# Designing a nanobody against a HEAT repeat protein

The target is a HEAT repeat domain-containing protein from Chloroflexota, possibly a single domain of it.

Target sequence: MMTDNVNKLEYLLKQLNHVITSMRYSAARALGEYGDPAAIEPLLQTLKNDPVPAVRDAARIALLELGVDPTFAD

Starting nanobody, numbered sequentially along the chain: QVQLVESGGGLVQPGGSLRLSCAASGSTDSIKSMGWYRQAPGEQRESVASMTSSGVALYADSVKGRFTISRDNAKNTVALQMNSLKPEDTAVYYCHALSFYRGIESEYWGQGTQVTVSS

A model of the two together, with the target as the first chain:
């Protein structure tokens, strides 16, 4: 039960670095819905660095859902 | 609608400290982020610090270690403790709140408070 929560977060964080664009997009959106603050720094990196605009947009939305001002994607 | 009221600005010597405060009123339930921006004359407004409703703080690199943000969700207030102030911190400081509700993002701004760091 607690292991299932840790595995889900770890799985989504891993998928945020997936080679397939749609997997990164879906992971970013799922991390925002999941609501764990551990995703904040990885999502900031995605917003700053992902080559695909749609994935950056997904990270921005996820950060807003987590309560983060996206201007901090330095 | 959300209204933000800042206080605490002033004139201080280099190395000194100031504490800014901001109180939010109105439709505050959807506020996700509260924080501070600043704008120096002739420059673009820049983010300084923000805090999520869950208590995660974020800082601009230029203020890390010198500024501390705190938030009281029950009172809908945010404060910025500014230590080791430098002349380059001179700016108008604006309270900022960000709401996100049903996919709609809204920003709210205070009127600003002047901080001047000068000999």
């Amino acid at each position: 039960m607690m292991t299932d929560n840790v595995n889900k977060l770890e799985y989504l964080l891993k998928q945020l670095n997936h080679v397939i664009t749609s997997m990164r997009y879906s992971a970013a959106r799922a991390l925002g819905e999941y609501g764990d603050p551990a995703a904040i720094e990885p999502l900031l990196q995605t917003l700053k660095n992902d080559p695909v605009p749609a994935v950056r947009d997904a990270a921005r939305i996820a950060l807003l859902e987590l309560g983060v001002d996206p201007t901090f994607a330095d | 609608q959300v209204q933000l009221v800042e206080s605490g600005g002033g004139l201080v010597q280099p190395g000194g400290s100031l504490r800014l405060s901001c109180a939010a009123s109105g439709s505050t339930d959807s506020i996700k982020s509260m924080g501070w921006y600043r704008q120096a004359p002739g420059e673009q407004r820049e983010s300084v610090a923000s805090m999520t409703s869950s208590g995660v703080a974020l800082y601009a690199d230029s203020v890390k270690g010198r500024f501390t943000i705190s938030r009281d969700n029950a009172k809908n207030t945010v404060a910025l403790q500014m230590n080791s102030l430098k002349p380059e911190d001179t700016a108008v400081y604006y309270c900022h709140a960000l709401s996100f509700y049903r996919g709609i993002e809204s920003e709210y701004w205070g009127q600003g408070t002047q901080v001047t760091v000068s000999s």

All structures here are computed, and every verdict on binding comes from a predicted interface score rather than a measurement.

## 1. Glu107 to His

Changing Glu107 to His in the nanobody's CDR3 gives a variant superior by the score. The glutamate has no steady target contact, whereas the histidine grazes target Asp69, and nanobody His96 now packs against that aspartate too. Removing a negative charge near an acidic residue probably helps. This variant becomes the parent sequence.

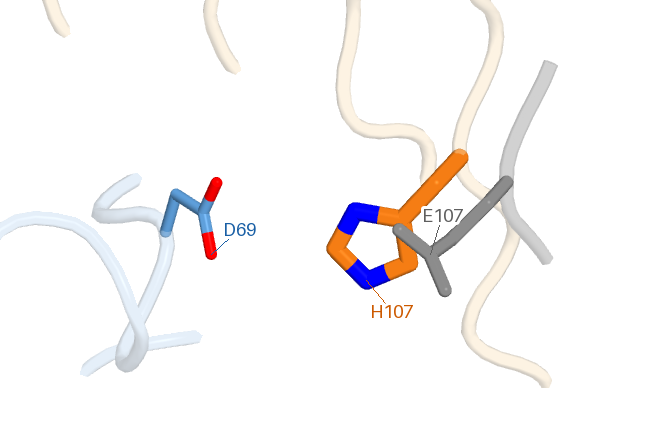
Glu107 to His near target Asp69, with the old side chain in gray, the new one in orange and the target in blue. The close-ups each come from a single predicted structure, whose polar contacts are dashed; only those that persist from model to model count as bonds in the text.

## 2. Phe100 to Ile

With Phe100 to Ile, in CDR3, the design is inferior to the parent sequence. The phenyl ring rests on both Leu64 and Glu65 in a target helix, but the smaller, branched isoleucine reaches only Leu64. A new contact between nanobody Leu58 and target Leu44 evidently does not compensate, and Phe100 stays.

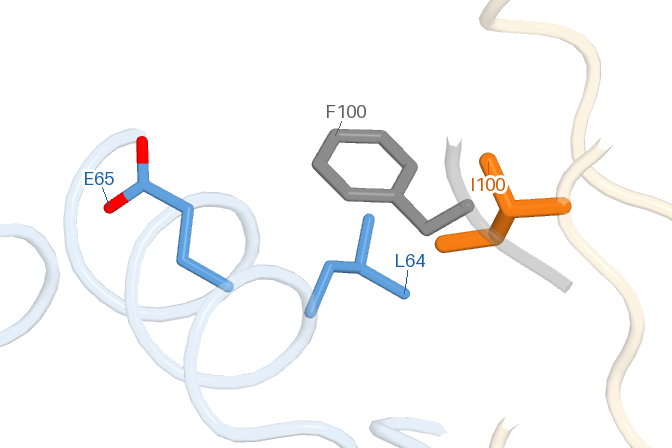
Phe100 to Ile beside target Leu64 and Glu65.

## 3. Leu98 to Glu

The CDR3 substitution Leu98 to Glu is far inferior by the score. Leucine packs against target Leu64 and Asp69, while the glutamate variant has no reliably predicted binding mode. A carboxylate here would probably lose water against one neighbor and be repelled by the other.

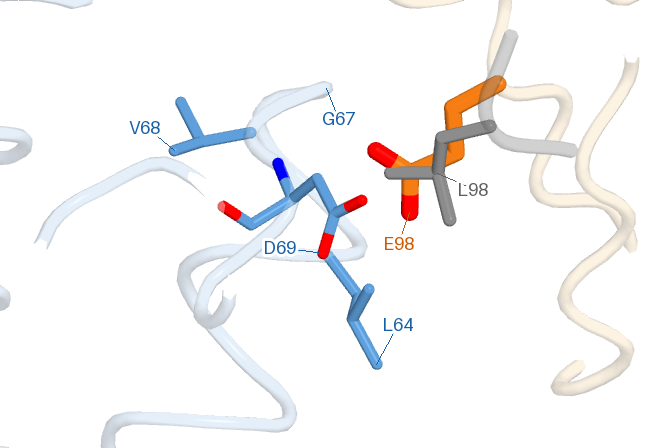
Leu98 to Glu among target Leu64, Gly67, Val68 and Asp69.

## 4. Phe100 to Met

Phe100 to Met scores as inferior to the parent sequence. Like isoleucine, methionine keeps the contact with target Leu64 and loses Glu65. Hydrophobicity alone seems insufficient, perhaps because a flexible chain cannot cover the helix as a flat ring does.

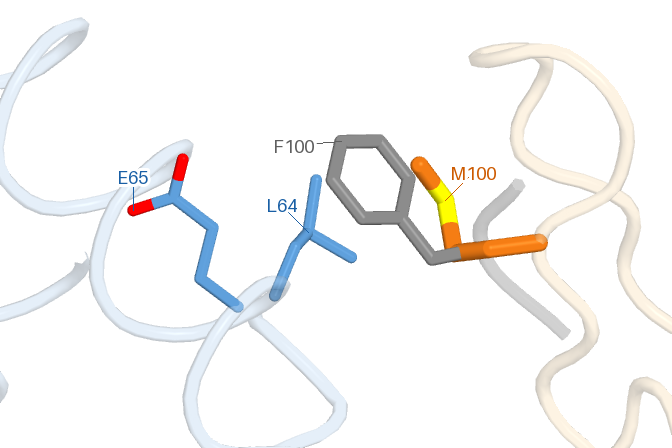
Phe100 to Met beside target Leu64 and Glu65.

## 5. Leu58 to Glu

Substituting Leu58 to Glu in CDR2 makes the design far inferior. The leucine lies against target Phe72, and with glutamate the complex cannot be modelled with confidence. The likely cost is replacing a nonpolar partner for the ring with a charge that prefers water.

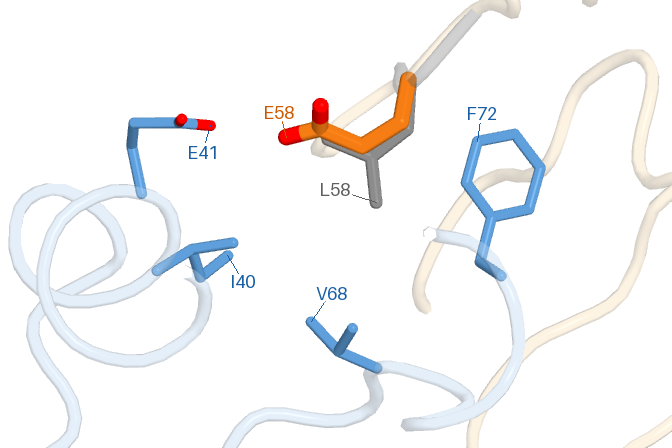
Leu58 to Glu, laid onto the parent pose, with target Ile40, Glu41, Val68 and Phe72.

## 6. Phe100 to Tyr

Phe100 to Tyr leaves the score essentially unchanged. Tyrosine packs against target Leu64 and Glu65 just as phenylalanine does, supporting the inference that the aromatic ring is what matters. The hydroxyl brings no evident gain, so the parent sequence keeps Phe100.

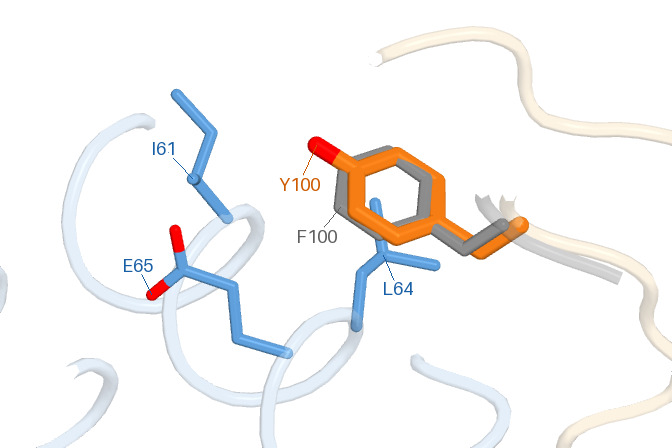
Phe100 to Tyr with target Ile61, Leu64 and Glu65.

## 7. Leu98 to Asp

By the score, Leu98 to Asp is far inferior. Leucine's packing on target Leu64 and Asp69 again gives way to an uncertain binding mode. Since both acids fare alike despite their different lengths, charge and lost hydrophobic surface are the probable causes.

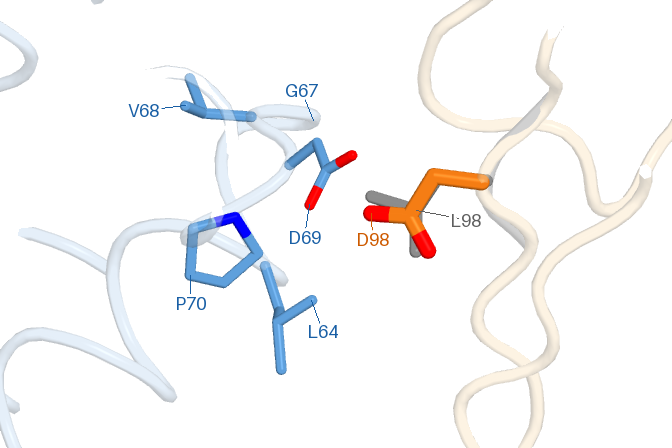
Leu98 to Asp, laid onto the parent pose, with target Leu64 and the Gly67 to Pro70 stretch.

## 8. Ser50 to Asn

The variant carrying Ser50 to Asn, in CDR2, is inferior. Both side chains pack against target Phe72, and nanobody Leu58 even gains a contact with target Ile40, so the contacts do not explain the decline. The larger amide may fit less comfortably beside the ring. Ser50 is retained.

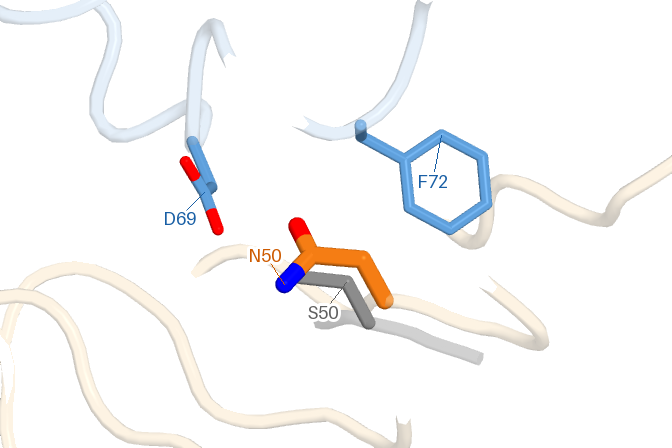
Ser50 to Asn near target Asp69 and Phe72.

## 9. Tyr59 to Phe

Tyr59 to Phe, in CDR2, is level with the parent sequence. Either ring only brushes target Phe72, so the hydroxyl appears to contribute little. The substitution is not kept.

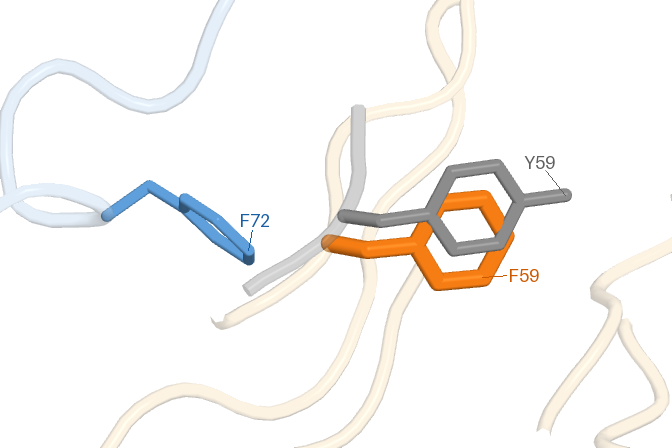
Tyr59 to Phe near target Phe72.

## 10. Ser53 to Asn

In CDR2, Ser53 to Asn proves superior by the score. Serine lightly touches target Leu66 and Gly67, while asparagine has no persistent target contact. Elsewhere, nanobody Ser33 gains a hydrogen bond to the backbone of target Gly67, and nanobody Leu98 trades its packing on target Asp69 for Gly67 and Val68.

The benefit therefore seems indirect, perhaps from a closer seating on this target loop. Asn53 joins His107 in the parent sequence.

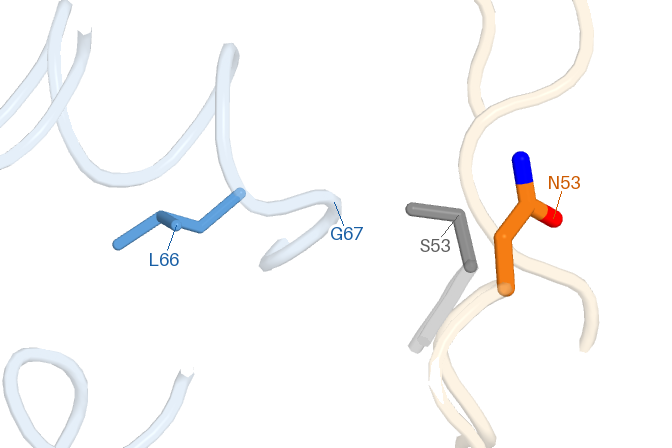
Ser53 to Asn near target Leu66 and Gly67.

## 11. Tyr59 to Glu

Tyr59 to Glu makes no appreciable difference to the score and is set aside. Glutamate, like tyrosine, merely skims target Phe72. Compared with neighboring position 58, this suggests that the cost of a charge depends on how closely the side chain packs against the target.

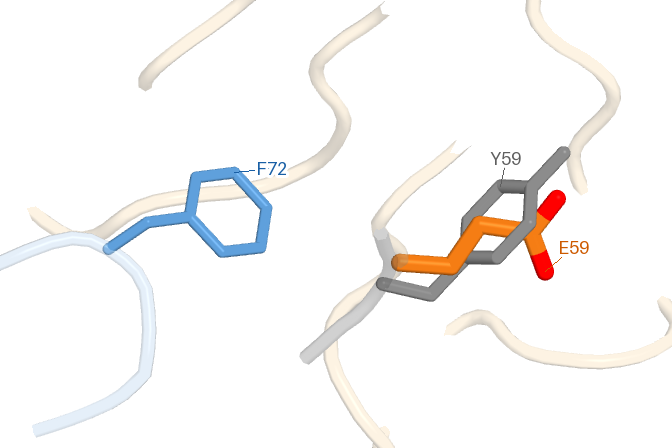
Tyr59 to Glu near target Phe72.

## 12. Asp29 to Ser

The CDR1 substitution Asp29 to Ser scores on a par with the parent sequence. Neither residue holds a contact with the target, so removing this charge probably has little to affect. Asp29 remains.

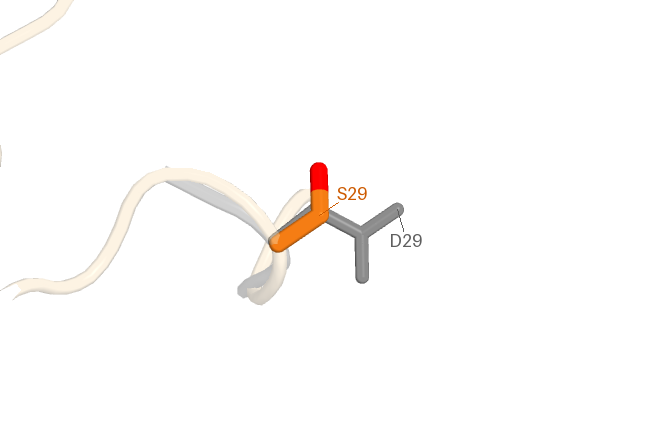
Asp29 to Ser, with no target residue close enough to draw.

## 13. Ser33 to Asp

Changing Ser33 to Asp in CDR1 yields a far inferior variant. Serine packs against target Gly67 and hydrogen bonds to its backbone, but with aspartate no dependable complex is predicted. A larger, charged group probably cannot take the hydroxyl's place so close to the main chain.

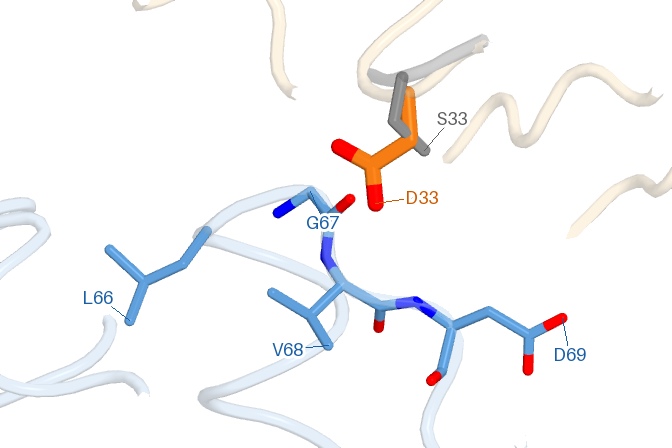
Ser33 to Asp, laid onto the parent pose, with target Leu66, Gly67, Val68 and Asp69.

## 14. Lys32 to Leu

Lys32 to Leu, in CDR1, is far inferior by the score. Lysine makes only glancing contact with target Leu64, Glu65 and Gly67. Leucine packs on Gly67, while nanobody Leu58 loses target Val68. These small shifts hardly explain so large a drop, although losing a positive charge near Glu65 may contribute. Lys32 stays.

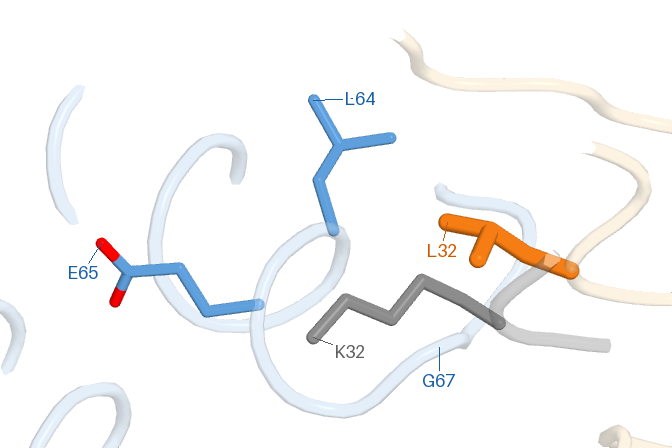
Lys32 to Leu with target Leu64, Glu65 and Gly67.

## 15. Ser54 to Asp

With Ser54 to Asp in CDR2, the score is about the same. Serine grazes target Pro37, and aspartate grazes Gly35 as well. Framework Ser47 switches its hydrogen bond from the backbone of target Phe72 to Thr71, and nanobody Leu98 loses target Val68. This peripheral position seems to tolerate a charge without benefiting, so the parent sequence is unchanged.

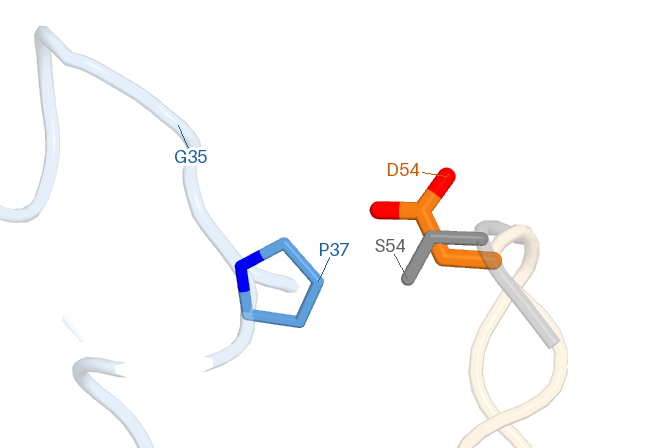
Ser54 to Asp near target Gly35 and Pro37.

## 16. Ser33 to Arg

Ser33 to Arg is far inferior to the parent sequence. In place of serine's hydrogen bond and packing at target Gly67, there is no confidently placed complex. Opposite charges both score poorly here, which suggests a need for a small, neutral side chain.

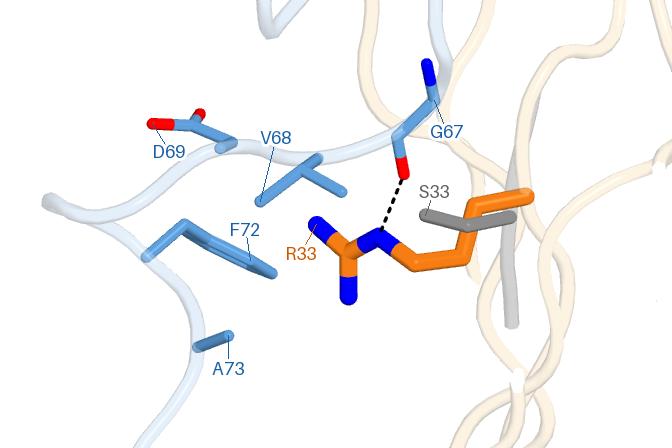
Ser33 to Arg with target Gly67, Val68, Asp69, Phe72 and Ala73.

## 17. Thr52 to Ile

The score rates Thr52 to Ile, in CDR2, as superior. Threonine packs against target Gly67, and isoleucine keeps that contact while reaching Pro37. It preserves the branched shape but replaces the hydroxyl with hydrocarbon, which should suit the proline ring. This apparently outweighs the contacts lost between nanobody Val56 and target Ile40, and between nanobody Leu58 and target Val68. Ile52 is kept.

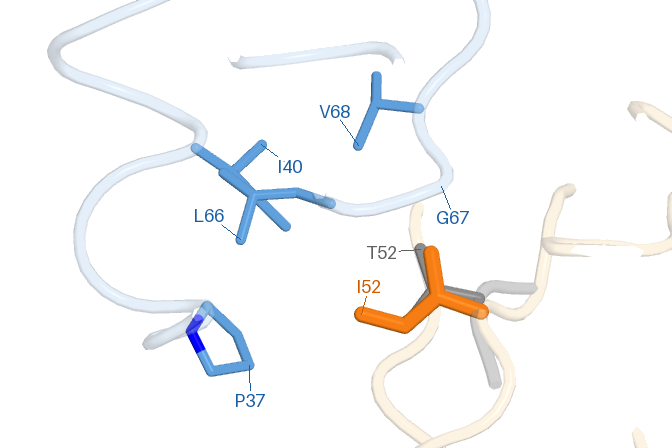
Thr52 to Ile with target Pro37, Ile40, Leu66, Gly67 and Val68.

## The resulting design

The best design combines Glu107 to His, Ser53 to Asn and Thr52 to Ile. It is far superior to the starting nanobody by the score, and its interface is predicted with confidence.

Final sequence: QVQLVESGGGLVQPGGSLRLSCAASGSTDSIKSMGWYRQAPGEQRESVASMINSGVALYADSVKGRFTISRDNAKNTVALQMNSLKPEDTAVYYCHALSFYRGIESHYWGQGTQVTVSS

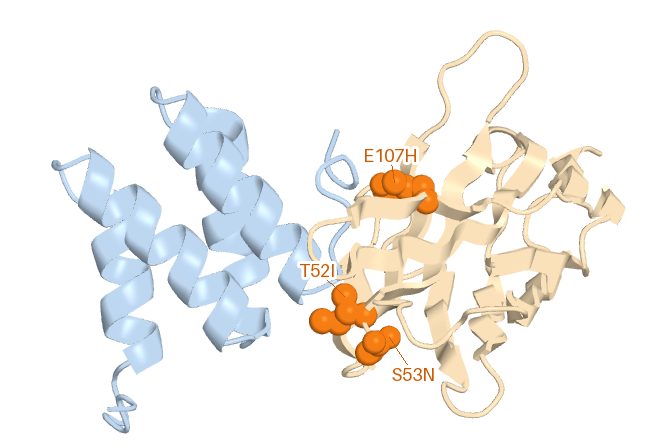
The final complex, with the target in pale blue, the nanobody in pale orange and the substituted side chains as orange spheres.

## What the predictions favor

On the target helix, the predictions favor an aromatic ring at nanobody position 100, where phenylalanine finally covers Ile61, Leu64 and Glu65. Nanobody Leu98 supplies nonpolar packing against target Leu64, Gly67 and Val68. Nanobody Glu105 forms a salt bridge with target Arg60, though no variant tests its value.

Along the following target loop, they favor a small serine at nanobody position 33 to bond with the Gly67 backbone, Lys32 beside it, and a branched hydrophobic residue at 52 spanning Gly67 and Pro37. Target Phe72 is met by nanobody Leu58 and the small Ser50. Nanobody Ser47 and Tyr37, both untested, hydrogen bond to the Phe72 backbone and Asp69 respectively. His107 is preferred to an acid near target Asp69, and Asn53 appears to help indirectly.

The nanobody substitutions to avoid are acids at 58 and 98, either charge at 33, leucine at 32, asparagine at 50 and aliphatic chains at 100. Positions 29, 54 and 59 accept the changes tried with little effect on predicted binding.